The surface that this nanobody covers is helical, with a cluster of aspartates at one end, exposed aromatic rings in the middle and lysines at the margins. It belongs to a DUF3847 domain-containing protein from Bacillota.

Target sequence: MFEKIRIKNQIKKLKKEITLNERKRARSQAALIEAILQNTSPSDDDVDFFNYYTEQINNSREKISNLQSKIDKNKK

Starting nanobody: QWQLVESGGGLVQAGGSLRLSCTASGFTLSSYGTGWYRQTAGNEREWVAFISRGGRADYADSVKGRFTISRDNAKNTVYLQMNSLKPEDTAVYYCATSVLRSGTLTHYWGQGTPVTVSS

The predicted pose of the binder on its target:
């Protein structure tokens, strides 16, 4: 009972982190697209942040999947 | 060979400050993105801060406004200035350099420096 509530709270926190990181990645992605449209090289900073936020989003999604699996197993 | 060594951790009272250092050897830190992470007992490693190759920074919401990441290229060192410390900041702090290899972002980790914040 308390374990399930703790897991649901962790999932909620991770979903908020994904939303924030998706907004941040979108800003970096816009800069990369603009560089392509201007026929210029994208900045190292924008590349670094795009890759970094993508990794954080993927890691958070994997954590949610694992936590959700724990809740699903306990339903039975 | 490539090595990252964290230092500067210790015991500090809540409201206090610490400055962590991460010194690289065998490679140039400014050629890669560098992050600070932390881990508490029984939990997964949590991102804290990131500094890009060009020196731009971003932070986790839980530390924004209290922590500052910076880099000194001449010393091949990345810093984490931690102010207004709270007991929940208690963790082992790791630095990591992010390297893109074969389309995959790989991290090179230091061994960690423990930080304890007492109430």
């Amino acid at each position: 009972m308390f374990e399930k509530i703790r897991i649901k709270n962790q999932i909620k926190k991770l979903k908020k982190e994904i939303t924030l990181n998706e907004r941040k990645r979108a800003r970096s992605q816009a800069a990369l697209i603009e560089a392509i449209l201007q026929n210029t090289s994208p900045s190292d900073d924008d590349v670094d942040f795009f890759n970094y936020y993508t990794e954080q989003i993927n890691n958070s999604r994997e954590k949610i999947s694992n936590l959700q699996s724990k809740i699903d197993k306990n339903k039975k | 060979q490539w090595q990252l060594v964290e230092s500067g951790g210790g015991l500090v009272q809540a409201g206090g400050s610490l400055r962590l250092s991460c010194t690289a050897s065998g490679f140039t830190l400014s050629s890669y993105g560098t992050g600070w992470y932390r881990q508490t007992a029984g939990n997964e490693r949590e991102w804290v801060a990131f500094i890009s190759r060009g020196g731009r920074a971003d932070y986790a919401d839980s530390v924004k406004g209290r922590f500052t990441i910076s880099r000194d290229n001449a010393k091949n060192t990345v810093y984490l200035q931690m102010n207004s410390l709270k007991p929940e900041d208690t963790a082992v702090y790791y630095c990591a350099t992010s390297v893109l290899r074969s389309g995959t972002l790989t991290h090179y980790w230091g061994q960690g420096t423990p930080v304890t914040v007492s109430s």

Residues are numbered sequentially along each chain, without an antibody scheme. All structures and outcomes here are computed predictions of the interface, not measurements.

At the start, the binder's CDR2 loop lies across the target's Asp44, Asp45, Asp46 and Asp48 and the rings of Phe49, Tyr52 and Tyr53, while CDR3 reaches target Glu55. Each trial is made from, and compared with, the baseline, meaning the best design so far.

Trial 1, F50M+A57T in CDR2, leaves predicted binding about the same, and the baseline stands. Binder Phe50 rests against target Asp48, Phe49 and Tyr52; the flexible methionine keeps the aromatic contacts but gives up the aspartate. Binder position 57 only grazes Phe49, as either alanine or threonine.

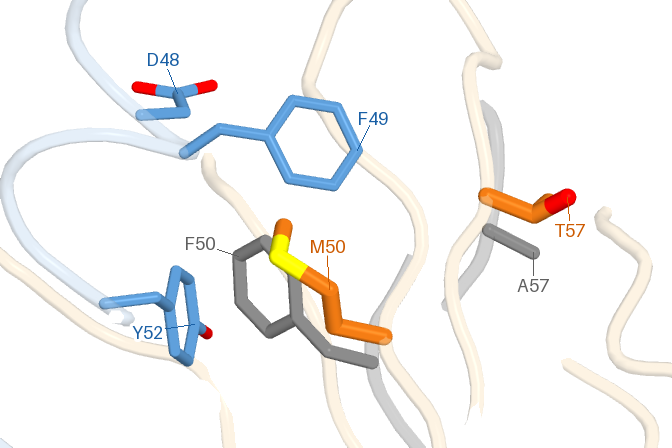
F50M+A57T beside target Asp48, Phe49 and Tyr52, with old side chains in gray, new ones in orange and target residues in blue. The close-ups each come from a single predicted structure, whose polar contacts are dashed; some don't hold up in repeat predictions, and the text doesn't count them.

Trial 2, F50M+G55Y, is predicted to impair binding and is dropped. Gly55 in CDR2 lies at the edge of target Asp45, and the variant cannot be placed reliably. A tyrosine may crowd the loop or restrict a backbone that needs glycine's freedom, though this mutation is not tested alone.

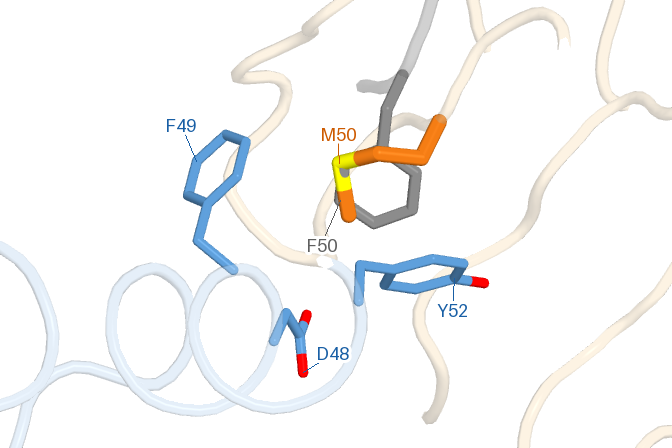
F50M with target Asp48, Phe49 and Tyr52.

With F50R, in trial 3, the nanobody is less likely to bind, by the model. No dependable pose emerges. Arginine might seem a partner for target Asp48, but it replaces a ring lying against Phe49 and Tyr52, where burying a charge is probably costly.

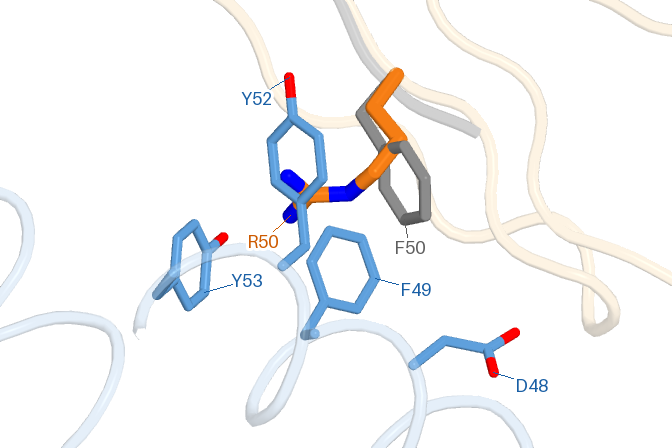
F50R laid onto the baseline pose, near target Asp48, Phe49, Tyr52 and Tyr53.

Trial 4 makes R53T in CDR2, which is predicted to impair binding. Binder Arg53 lies along target Asp44 and Asp48, forms salt bridges with both and hydrogen-bonds to the backbone of Asp44. The variant's placement is uncertain, but a short, neutral threonine presumably lacks both the reach and the charge for this acidic patch.

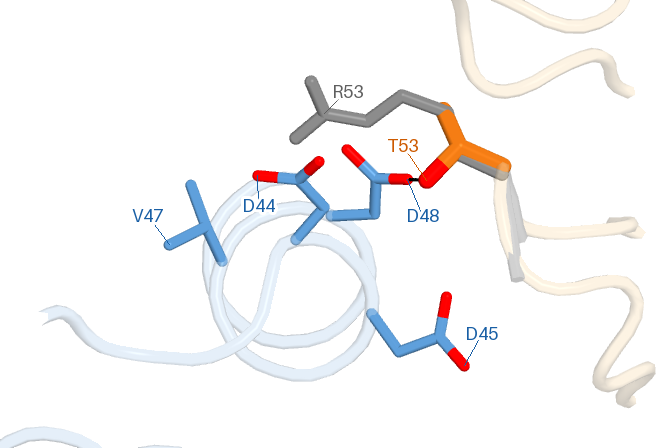
R53T with target Asp44, Asp45, Val47 and Asp48.

L100K, in trial 5, makes no appreciable difference to predicted binding and is not kept. Leu100 in CDR3 has no persistent target contact, and lysine merely brushes target Asn51. The new charge seems to find nothing to pair with.

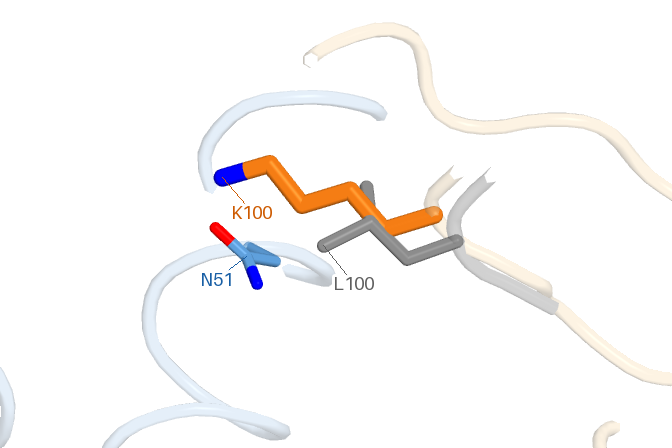
L100K beside target Asn51.

In trial 6, D58N makes binding less likely, by the model. Asp58 in CDR2 forms a salt bridge with target Lys24, hydrogen-bonds to Tyr53 and touches Phe49. The variant has no reliable pose. Because asparagine is nearly the same size, the lost negative charge is the likely cause.

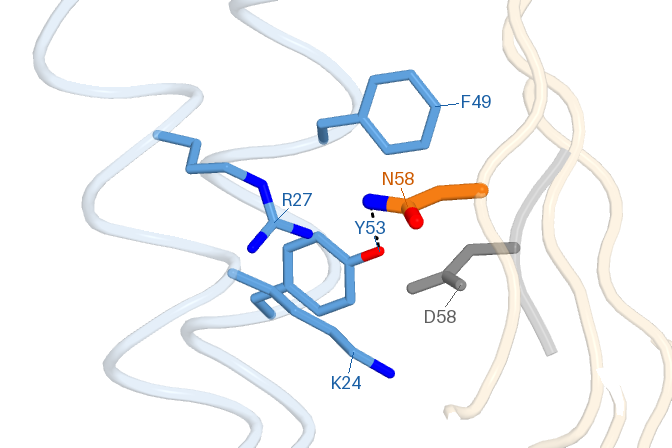
D58N with target Lys24, Arg27, Phe49 and Tyr53.

Trial 7 combines G33I+S52N and is predicted to impair binding. Gly33 in CDR1 scarcely reaches target Asp48, while Ser52 in CDR2 nestles among target Asp45, Asp48 and Phe49, hydrogen-bonding to Asp45. Either larger replacement could crowd the interface, but the model offers no trustworthy arrangement, and their effects cannot be separated.

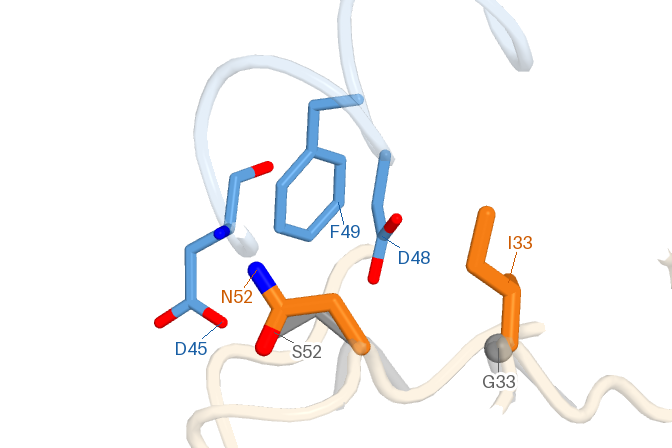
G33I+S52N laid onto the baseline pose, near target Asp45, Asp48 and Phe49.

Trial 8, F50M alone, is predicted to improve binding and becomes the baseline. Binder Met50 again lies against target Phe49 and Tyr52 and loses the phenylalanine's contact with Asp48. A pliable side chain may fit the rings more comfortably, although the contacts explain neither the gain nor its absence when A57T accompanies it in trial 1.

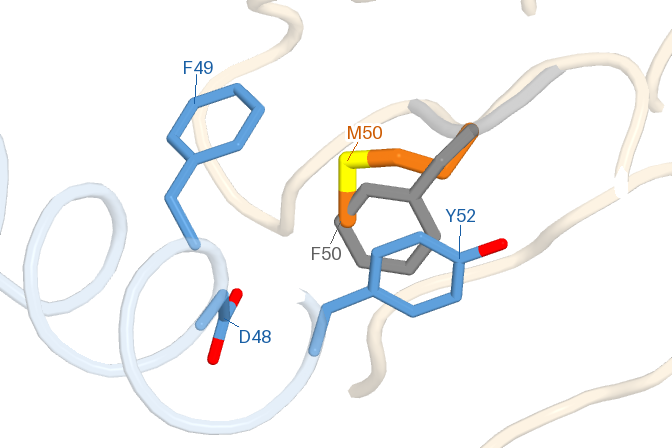
F50M against target Asp48, Phe49 and Tyr52.

In trial 9, A57P+H107Q is predicted to impair binding severely. Binder Ala57 only skims target Phe49, whereas His107 in CDR3 rests on target Glu55 and hydrogen-bonds to it. Proline may distort CDR2, or glutamine may be a poorer partner for the glutamate; with both changed and the pose unresolved, the cause remains open.

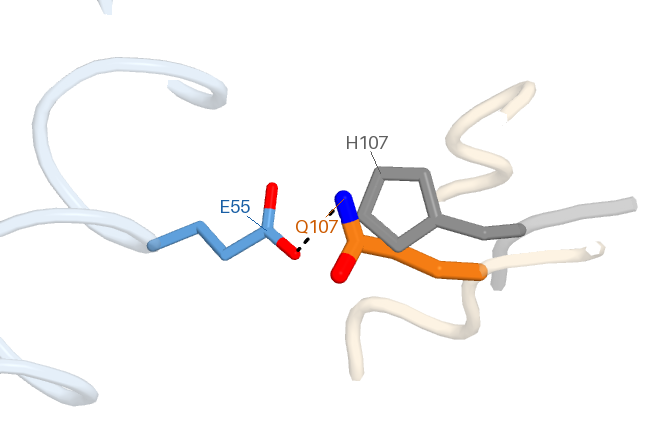
H107Q beside target Glu55.

Trial 10, G33P+A57T, makes the nanobody much more likely to bind, by the model, and both mutations join Met50 in the baseline. Where binder Gly33 hardly met target Asp48, the proline ring sits against both Asp48 and Tyr52. Binder Thr57 remains as marginal to target Phe49 as alanine was. The contacts suggest that proline fills a gap, perhaps also stiffening CDR1, but the result belongs to the pair.

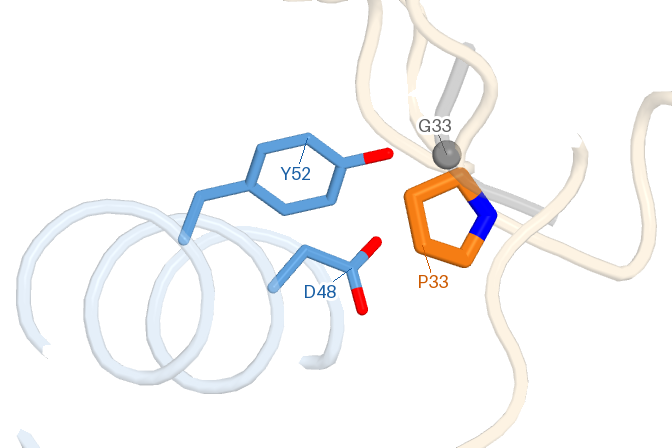
G33P with target Asp48 and Tyr52.

P33L, in trial 11, is predicted to impair binding greatly. Binder Leu33 keeps the contact with target Asp48 but loses Tyr52. Elsewhere, binder Met50 parts from target Asp48, which it touches in this baseline, binder Leu105 from Tyr52 and binder Trp47 from Gln56, although Trp47 gains a hydrogen bond to Tyr52. Such scattered losses from a single mutation suggest that proline helps seat the whole binding face.

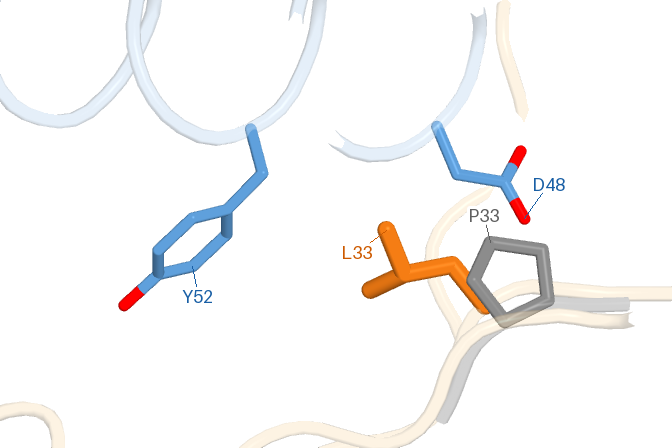
P33L with target Asp48 and Tyr52.

Trial 12 introduces P33N+R53Y, and binding becomes far less likely, by the model. The mutations remove both the proline that meets target Asp48 and Tyr52 and the arginine that pairs with Asp44 and Asp48. No convincing pose results. Tyrosine cannot form those salt bridges, and either loss could contribute.

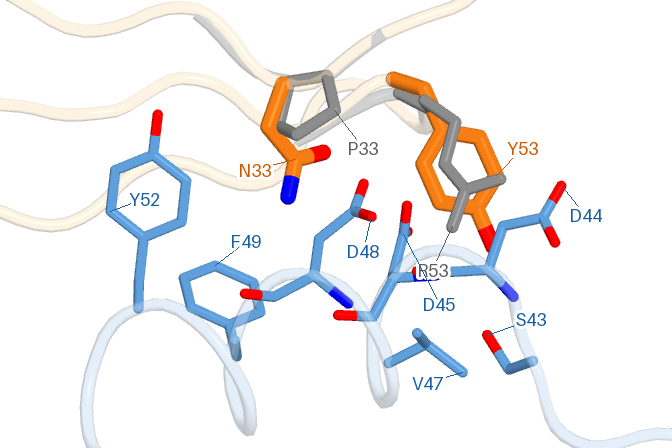
P33N+R53Y laid onto the baseline pose, with target residues including Asp44, Asp45, Asp48, Phe49 and Tyr52.

In trial 13, P33H is predicted to impair binding sharply. The variant's contacts cannot be assigned with confidence. A larger, polar imidazole probably fits poorly where proline meets target Asp48 and Tyr52, and it releases proline's constraint on the backbone.

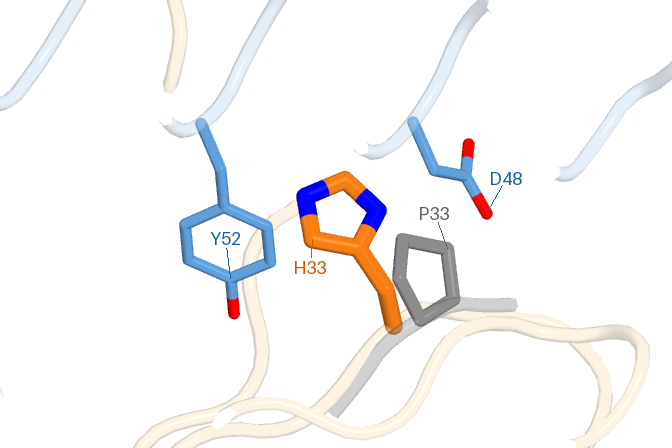
P33H beside target Asp48 and Tyr52.

Trial 14, P33I+D58N, leaves the nanobody far less likely to bind, by the model, with no settled pose. Isoleucine is nonpolar but lacks proline's compact ring, while asparagine removes the charge that pairs with target Lys24, next to the hydrogen bond with Tyr53. D58N is unfavorable alone in trial 6, so the loss cannot be assigned wholly to binder position 33.

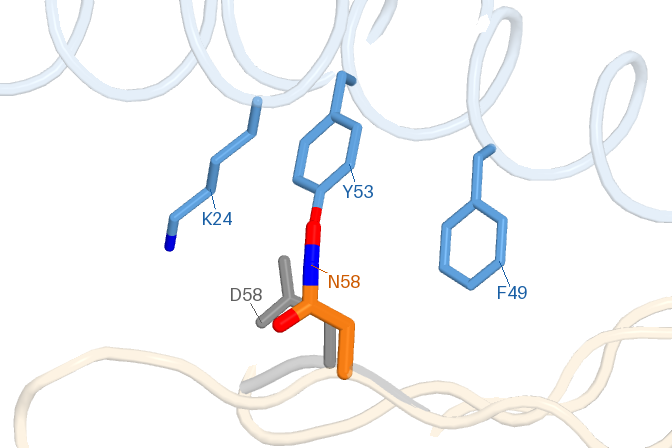
D58N near target Lys24, Phe49 and Tyr53.

With R56M, in trial 15, predicted binding is essentially unchanged, and the baseline keeps its arginine. At this CDR2 position, methionine preserves the packing against target Asp45 and Phe49 but forfeits the salt bridge to Asp46. That ion pair apparently adds little, perhaps because water competes for it.

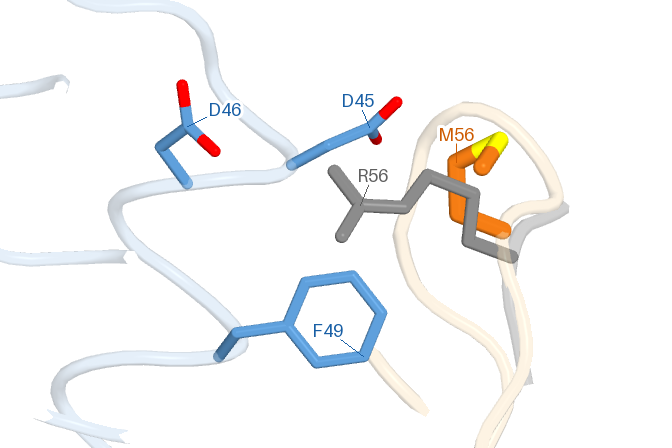
R56M with target Asp45, Asp46 and Phe49.

Trial 16, M50W+S52V, is predicted to improve binding and becomes the baseline. Binder Trp50 retains target Phe49 and Tyr52, leaves Asp48 and extends to Tyr53 and Gln56. Binder Val52 gives up serine's hydrogen bond to target Asp45, but still lies against Asp45, Asp48 and Phe49 and now reaches Tyr52. The backbones of binder Pro33 and Thr34 gain hydrogen bonds to that tyrosine, while framework Trp47 loses its packing on target Tyr52 and Gln56. Broader nonpolar cover of the aromatic patch plausibly outweighs the losses, though neither mutation is isolated.

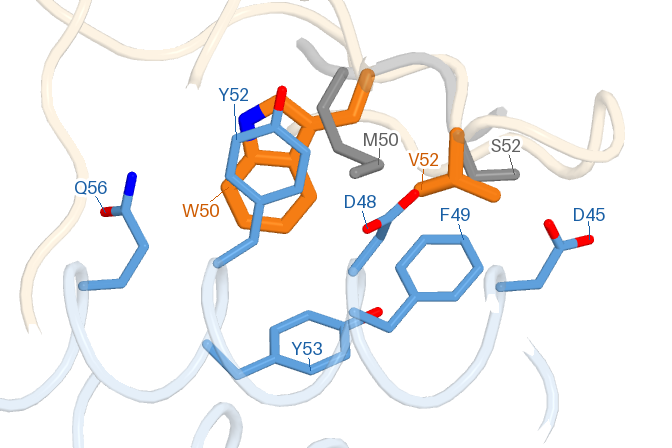
M50W+S52V with target Asp45, Asp48, Phe49, Tyr52, Tyr53 and Gln56.

The best design overall carries G33P+F50W+S52V+A57T. By the model, it is far more likely to bind than the starting nanobody, and its interface is predicted with confidence.

Final sequence: QWQLVESGGGLVQAGGSLRLSCTASGFTLSSYPTGWYRQTAGNEREWVAWIVRGGRTDYADSVKGRFTISRDNAKNTVYLQMNSLKPEDTAVYYCATSVLRSGTLTHYWGQGTPVTVSS

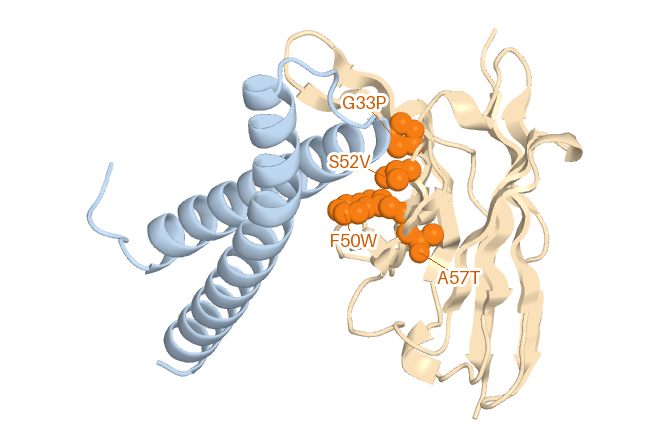
The final complex, with the target in pale blue, the binder in pale orange and side chains that differ from the start as orange spheres.

The predictions favor a binder that fits closely around the target's aromatic middle. That means proline at binder position 33, against target Asp48 and Tyr52, and a nonpolar side chain at position 50, with the best result from tryptophan paired with valine at 52. In the final model, the binder's Ser98 and Leu105 also help enclose Tyr52, and His107 hydrogen-bonds to target Glu55.

Around this core, they favor specific complementary charges: arginine at binder position 53 for target Asp44 and Asp48, and aspartate at 58 for target Lys24 and Tyr53. Binder position 56 tolerates methionine, and position 100 tolerates lysine in the starting design. The predictions argue against arginine at 50, leucine or histidine in place of Pro33, and removing the charge at 53 or 58. G55Y, S52N, A57P, H107Q and isoleucine or asparagine at 33 also call for caution, though each appears only as part of an unfavorable pair.